# Editing a minibinder against a Methylobacterium histidine phosphatase family protein

Target sequence, possibly one domain of the protein: MLASPRDRTAETAAPIAAALGLTVETEPDLDEIETGAWTGRGFDELAADPLWAAWNTERATARSPGGESMAEAQARIGRVLDRFAADGAPVILVSHGDVIRAALLGILGLGLDAYDRIVVDPASCSELALWPGGGRVVSINERTVP

Starting binder, 65 residues: QRRRERRRRRFRLLVFLRELENRAEALAILDLVTRAYIRAQEEYERNRRRGDGRFFRRFRRFRRR

A model of the two together, with the target as the first chain:
């Protein structure tokens, strides 16, 4: 079982790992998209930033100062998926909404400008079948109904 | 053709989980992910016991029809 280094993902992973008898390994390439200079800024302040406008219209390459693009996040999640692409038993990865959407778009062969066509809610489960150089999406955004 | 069958795609099942926003969701996500993983593990073990372990069983049965 791999988890992003964030406290939120560690809290998500721990009870599942205990119930399944799995170990949790921290994987930096599962981490949330780095927002750099946008971290902690309000929407009114961001609305004046031309890089923020580009983030919403040129999704693949736009970034904040000190941040990363969605294409860069997709590249690092792609490397993680490639490690598992032909190697036996099922795995669990714990990550963040935009990173999971980047992975799904890559598998589906869609451009990153389609990022808003996929919903990945908190506490949701998506299932993939992976092989070298690609995969299939089995399910997206599965949640328990209370 | 026999070469095409040997080229049948081996795959690995992966459960991709988005972090919870609050601790109240912890029991719901535990149950959801545990069931998904157990189903995936059971499929893997069935395929492994057949001696060819990592072949697409679902696609093979579907395509034969």
């Amino acid at each position: 079982m791999l988890a992003s280094p964030r406290d939120r993902t560690a809290e998500t992973a721990a009870p599942i790992a205990a119930a399944l008898g799995l170990t949790v390994e921290t994987e930096p390439d599962l981490d949330e998209i780095e927002t750099g200079a946008w971290t902690g800024r309000g929407f009114d302040e961001l609305a004046a930033d031309p890089l923020w406008a580009a983030w919403n219209t040129e999704r693949a390459t736009a970034r904040s100062p000190g941040g990363e693009s969605m294409a860069e996040a997709q590249a690092r999640i792609g490397r993680v998926l490639d490690r598992f692409a032909a190697d036996g038993a099922p795995v669990i990865l714990v990550s963040h909404g935009d990173v999971i959407r980047a992975a799904l778009l890559g598998i589906l062969g869609l451009g990153l400008d389609a990022y808003d066509r996929i919903v990945v809610d908190p506490a949701s489960c998506s299932e993939l079948a992976l092989w070298p150089g690609g995969g299939r999406v089995v399910s997206i955004n599965e949640r328990t109904v209370p | 053709q026999r070469r095409r069958e040997r080229r049948r795609r081996r795959f690995r099942l992966l459960v991709f989980l988005r972090e919870l926003e609050n601790r109240a969701e912890a029991l719901a996500i535990l149950d959801l992910v545990t069931r998904a993983y157990i189903r995936a593990q059971e499929e893997y073990e069935r395929n492994r016991r057949r001696g060819d372990g990592r072949f697409f069983r679902r696609f093979r049965r579907f395509r034969r029809r």

The site runs along the target's strands at Val91–Ser95 and Ala123–Leu130. The binder's strand, residues 12–18, pairs with both through backbone hydrogen bonds, while its second helix lies across target Ile16, Leu20, Pro90 and Cys125. All structures and effects on binding here are computed, not measured.

## 1. R18M and R23L

What happens when the binder gives up these arginines? Arg18 lies along target His96, Gly97, Ile100 and Val120–Pro122, and Arg23 forms a salt bridge with target Glu11.

The pair is predicted to be neutral and is not kept. Met18 still covers Gly97 and Val120–Pro122, and Leu23 meets target Pro15. Nonpolar packing may offset the lost polar bonds.

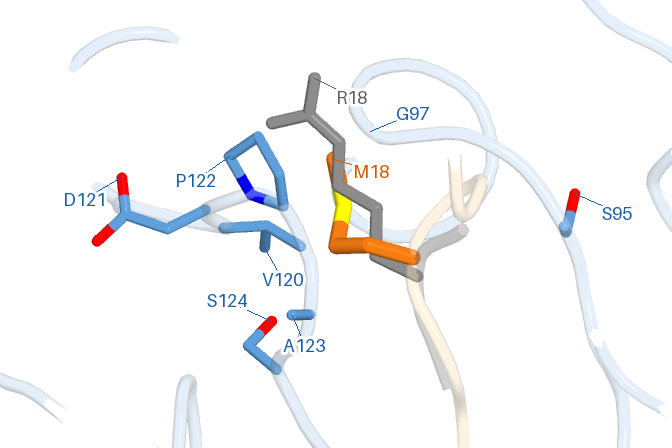
R18M near target Gly97 and Val120–Pro122, with the old side chain gray, the new one orange and target residues blue. Here and below, any dashes link polar atoms that lie close in one sampled model; the text goes by what most predictions agree on, which may be fewer bonds.

## 2. F16L

Does the binder's strand need a ring here? Phe16 fills a pocket lined by target Ile77, Leu93, Ile100 and Ala103.

The design scores level with the start, which stays. Leu16 gives up Ile77 and Ala103 but reaches target Leu128, suggesting that a smaller hydrophobic side chain suffices.

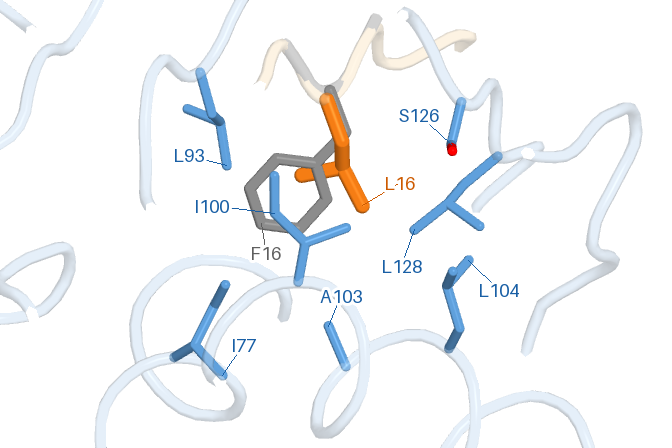
F16L among target Ile77, Leu93, Ile100 and Leu128.

## 3. E25V

Can valine replace binder Glu25, which rests on target Ala123 in the second helix?

This is a poorer predicted binder, and no reliable pose emerges. Valine's low helix propensity could matter, but the contacts offer no explanation.

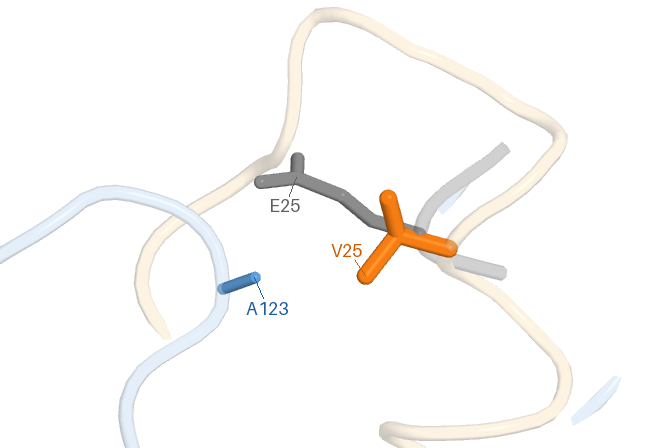
E25V beside target Ala123.

## 4. L17S

How does serine fare where binder Leu17 nestles against target Thr12 and Val94?

The edit is predicted to be deleterious, and the binder's placement becomes uncertain. Small, polar serine probably leaves a gap beside the paired strands.

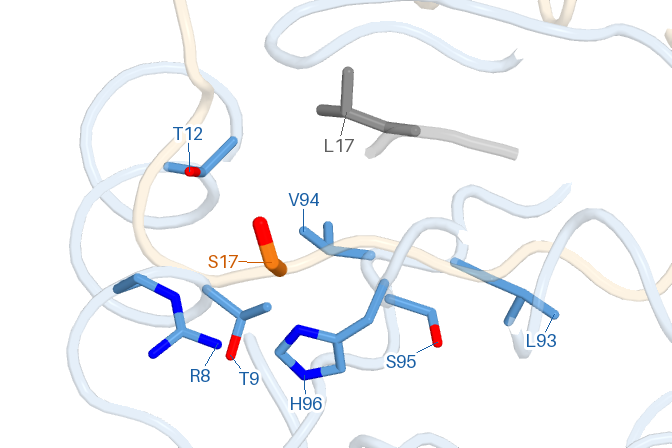
L17S near target Thr12 and Val94, with the variant overlaid on the earlier pose.

## 5. F56R

What if binder Phe56, a loop residue touching target Ala129, Trp131 and Arg136, becomes charged?

The edit is predicted to be neutral and is set aside. Arg56 makes no lasting contact, so this outlying patch seems to contribute little.

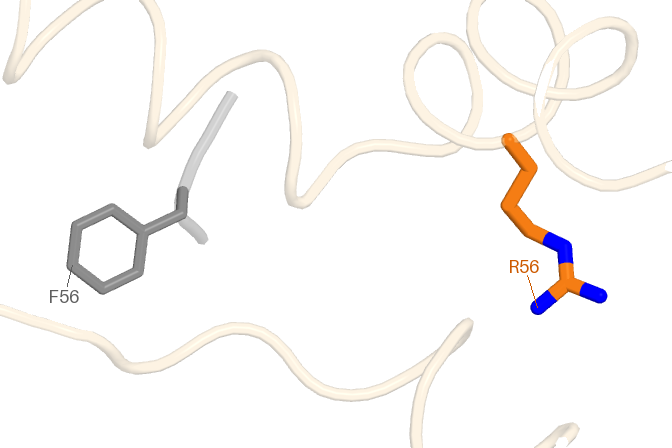
F56R, with the old binder overlaid on the new pose and no target residue near enough to draw.

## 6. L32I

Does branching matter at binder Leu32, which sits against target Cys125, Glu142 and Arg143?

The design scores about the same as the start and is not kept. Ile32 retains those neighbors and adds target Thr144, so either shape appears to fit.

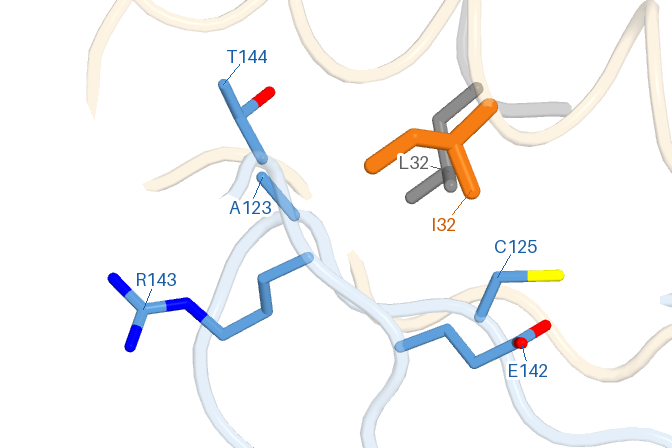
L32I beside target Cys125 and Glu142–Thr144.

## 7. I29V

What does trimming a methyl group do to binder Ile29, which touches target Ala123?

The result scores above the start and becomes the best design so far. Val29 still touches Ala123, and binder Leu17 now reaches it too. The smaller side chain may let helix and strand settle together.

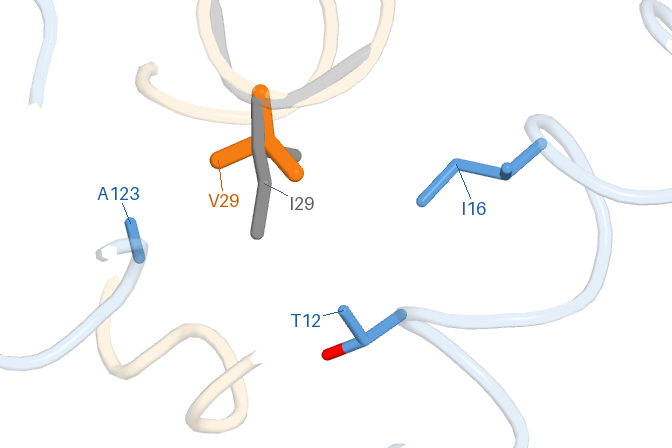
I29V near target Thr12, Ile16 and Ala123.

## 8. E25M and Y44L

Can both ends of the binder's second helix take aliphatic residues? Glu25 touches target Ala123, and Tyr44 covers the target's Gly88–Pro90 loop.

The design scores far below the best so far. Met25 and Leu44 only graze the target. Losing the broad ring over the loop is a plausible cost, but either edit could be responsible.

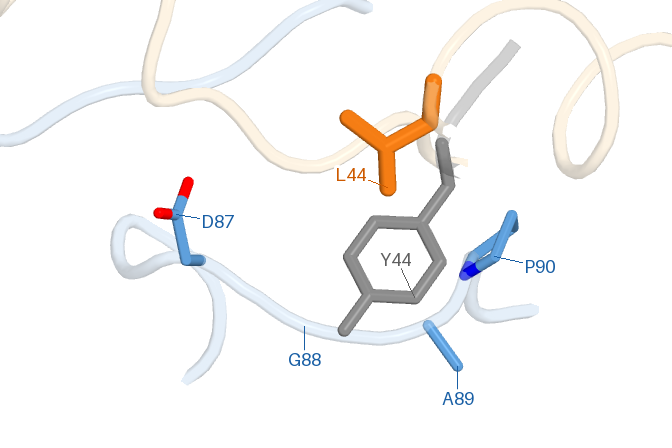
Y44L beside target Asp87–Pro90.

## 9. R18N and L20F

What follows from shortening binder Arg18 and enlarging binder Leu20? The first spans target His96 and Val120–Pro122; the second touches target Thr12 and Ala123.

The pair is predicted to be strongly deleterious. The binder shifts, and both new residues make only glancing contact. The end of the strand may no longer seat properly, through either edit or both.

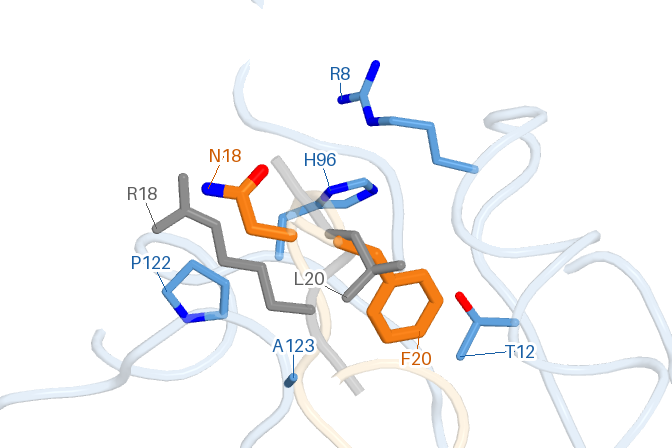
R18N and L20F near target Thr12, His96 and Pro122, with the old binder overlaid on the new pose.

## 10. F16Y and V33Q

Is there room for polar groups at these binder positions? Phe16 occupies the target's Leu93 and Ile100 pocket, and Val33 meets target Ile16, Ile92 and Cys125.

This is a much poorer predicted binder, with no dependable pose. Either the hydroxyl or the amide could be costly to bury among nonpolar neighbors.

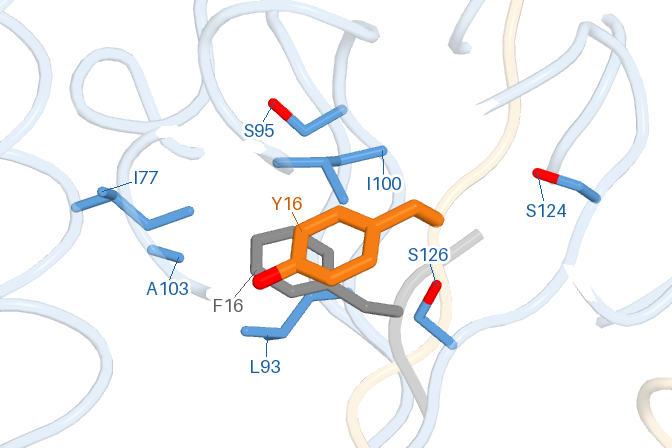
F16Y among target Ile77, Leu93, Ile100 and Ala103.

## 11. R23Y

How does a ring do at binder Arg23, which now just brushes target Glu11?

It scores below the best design so far. Tyr23 finds no stable partner. Lost charge alone is a doubtful explanation, since design 1 also removed it, and the cause remains unclear.

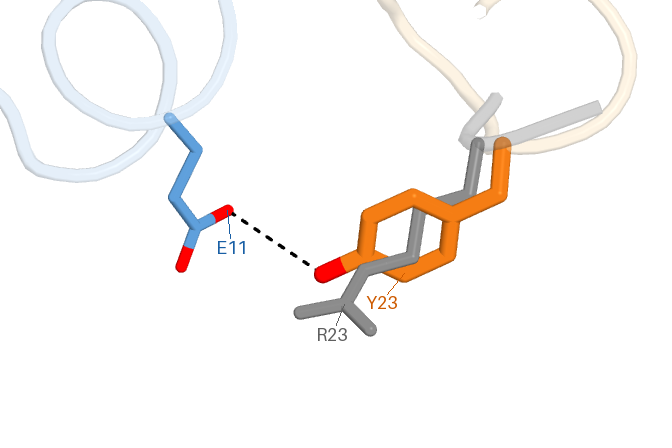
R23Y near target Glu11.

## 12. Q41M

What if methionine replaces binder Gln41, which skims target Ala89 and Pro90?

The edit is predicted to be beneficial and is carried forward. Met41 packs against Pro90, as does binder Leu13, and binder Tyr37 hydrogen bonds to that proline's backbone. A nonpolar side chain likely suits the ring better than an amide.

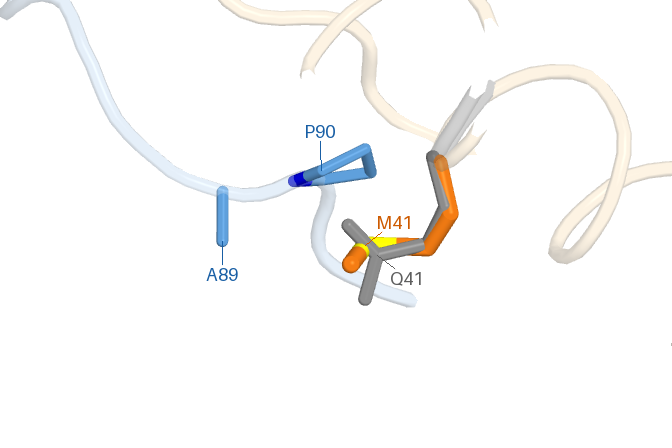
Q41M beside target Ala89 and Pro90.

## 13. A28P

Can the binder's helix accept proline at Ala28, which lightly touches target Thr144?

The edit is predicted to be neutral, so alanine stays. Pro28 sits more firmly on Thr144, perhaps offsetting some helix strain.

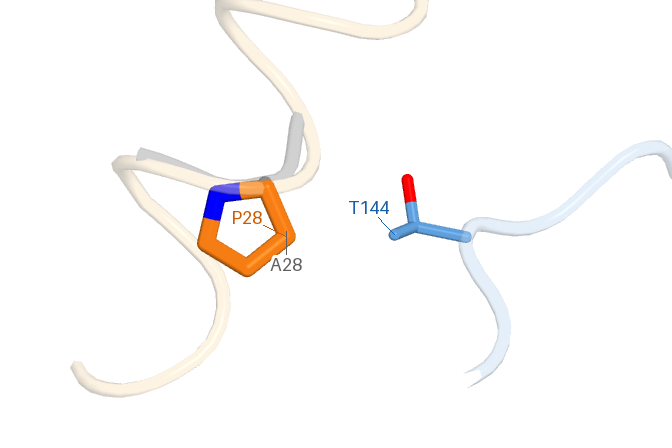
A28P beside target Thr144.

## 14. R18N

What does asparagine do on its own at binder Arg18, alongside target His96 and Val120–Pro122?

It gives a poorer predicted binder, though the drop is smaller than in design 9. Asn18 adds hydrogen bonds to the backbone of target Gly97 and Asp121, but binder Glu19 loses target Arg8, and binder Leu20 its hydrogen bond to target Thr12. A long side chain, like arginine or methionine, may better preserve the neighbors' fit.

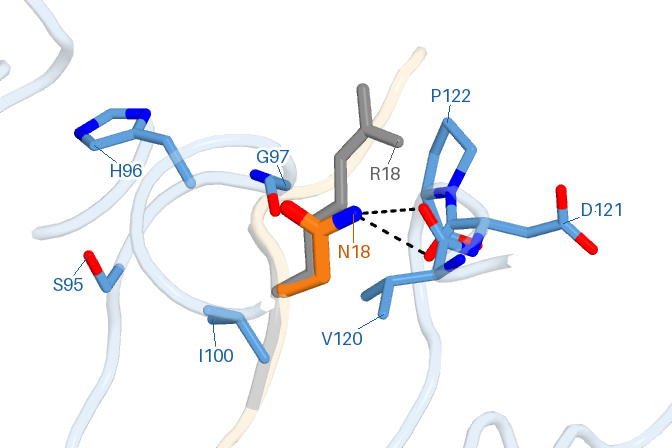
R18N among target His96, Gly97 and Val120–Pro122.

## 15. V15I and F16L

What happens when one binder strand residue grows and the next shrinks? Val15 touches target Cys125, and Phe16 fills the pocket at target Leu93 and Ile100.

The pair scores above the best design so far, and both edits are kept. Ile15 adds target Ile92, and Leu16 again reaches target Leu128. F16L alone was neutral earlier, so fuller packing by Ile15 may be the source, although it is never tested separately.

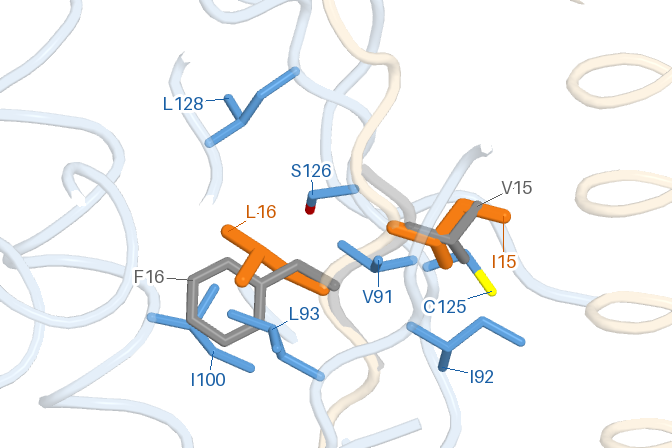
V15I and F16L among target Ile92, Leu93, Cys125 and Leu128.

## 16. E19R and Y44N

Can the binder take a charge reversal and lose a ring? Glu19 touches target Arg8 and Thr9 and hydrogen bonds to target His96; Tyr44 covers target Gly88–Pro90.

The pair is predicted to be deleterious. Arg19 loses Arg8 and the His96 bond, reaching the backbone of target Asp7 instead, while Asn44 retains only Pro90. Charge repulsion and reduced loop coverage could each contribute.

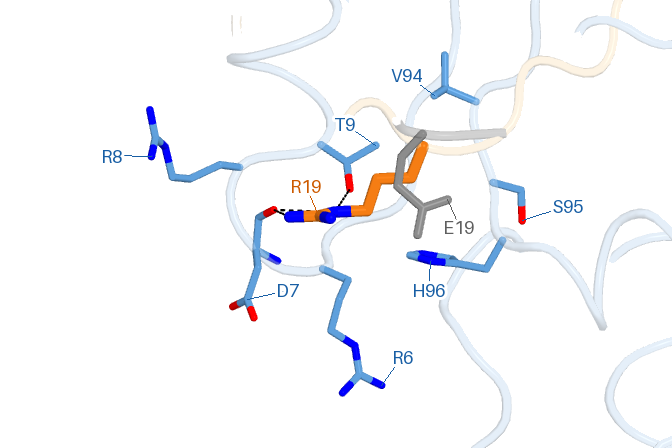
E19R near target Asp7, Arg8, Thr9 and His96.

## 17. L32Y and A36R

How do larger polar residues fare midway along the binder's second helix? Leu32 meets target Cys125, Glu142 and Arg143, while Ala36 has no consistent partner.

This is a better predicted binder, and both edits are carried forward. Tyr32 packs against target Cys125 and Thr144 and hydrogen bonds to Glu142, while Arg36 forms a salt bridge with target Glu127. Both plausibly complement this acidic patch, though their shares cannot be separated.

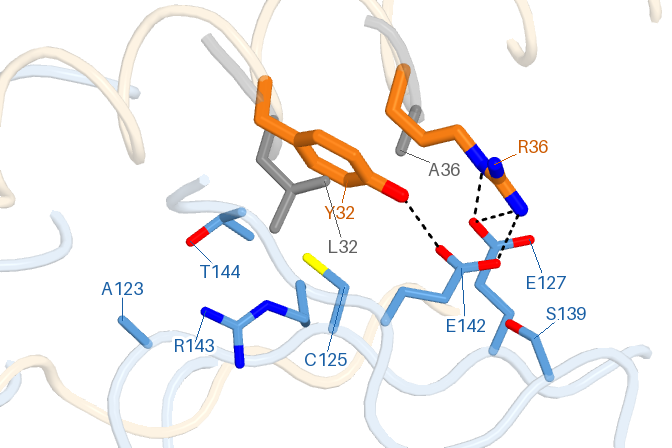
L32Y and A36R near target Cys125, Glu127, Glu142 and Thr144.

## 18. R12M and E19D

What comes of editing both ends of the binder's strand? Arg12 hydrogen bonds to the backbone of target Phe84 and Ala89, and Glu19 to target His96.

The design scores far below the best so far. Met12 packs more widely but cannot make those side-chain bonds. Asp19 forms a salt bridge with target Arg8 yet falls short of His96. Either loss might explain the drop.

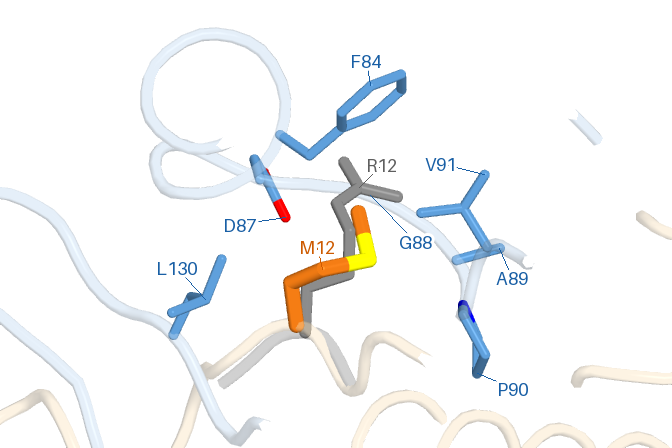
R12M beside target Phe84, Gly88–Pro90 and Leu130.

## What this target wants

Design 17 is the best overall, carrying V15I, F16L, I29V, L32Y, A36R and Q41M. It scores far above the start, with a confidently predicted interface.

Final binder: QRRRERRRRRFRLLILLRELENRAEALAVLDYVTRRYIRAMEEYERNRRRGDGRFFRRFRRFRRR

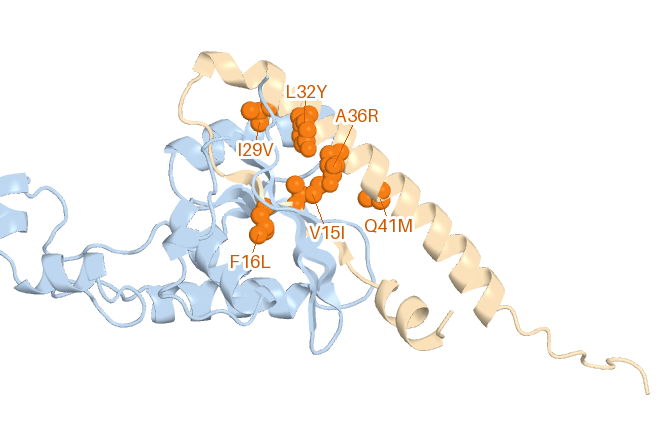
The final complex, with the target pale blue, the binder pale orange and side chains that differ from the start as orange spheres.

The predictions favor a binder strand paired with both target strands and hydrophobic in the middle: isoleucine at 15, leucine or phenylalanine at 16, and leucine at 17. They favor a long side chain at 18 and, on evidence from paired edits only, keeping Arg12 and Glu19 for their hydrogen bonds.

Along the binder's helix, they favor valine at 29, methionine at 41 against target Pro90, and Tyr32 with Arg36 facing the target's glutamates. Val33 and Tyr44 seem worth retaining, though neither is edited alone.

Serine at 17, asparagine at 18, tyrosine at 23 and valine at 25 are each predicted to weaken binding, and polar groups at 16 or 33 look risky.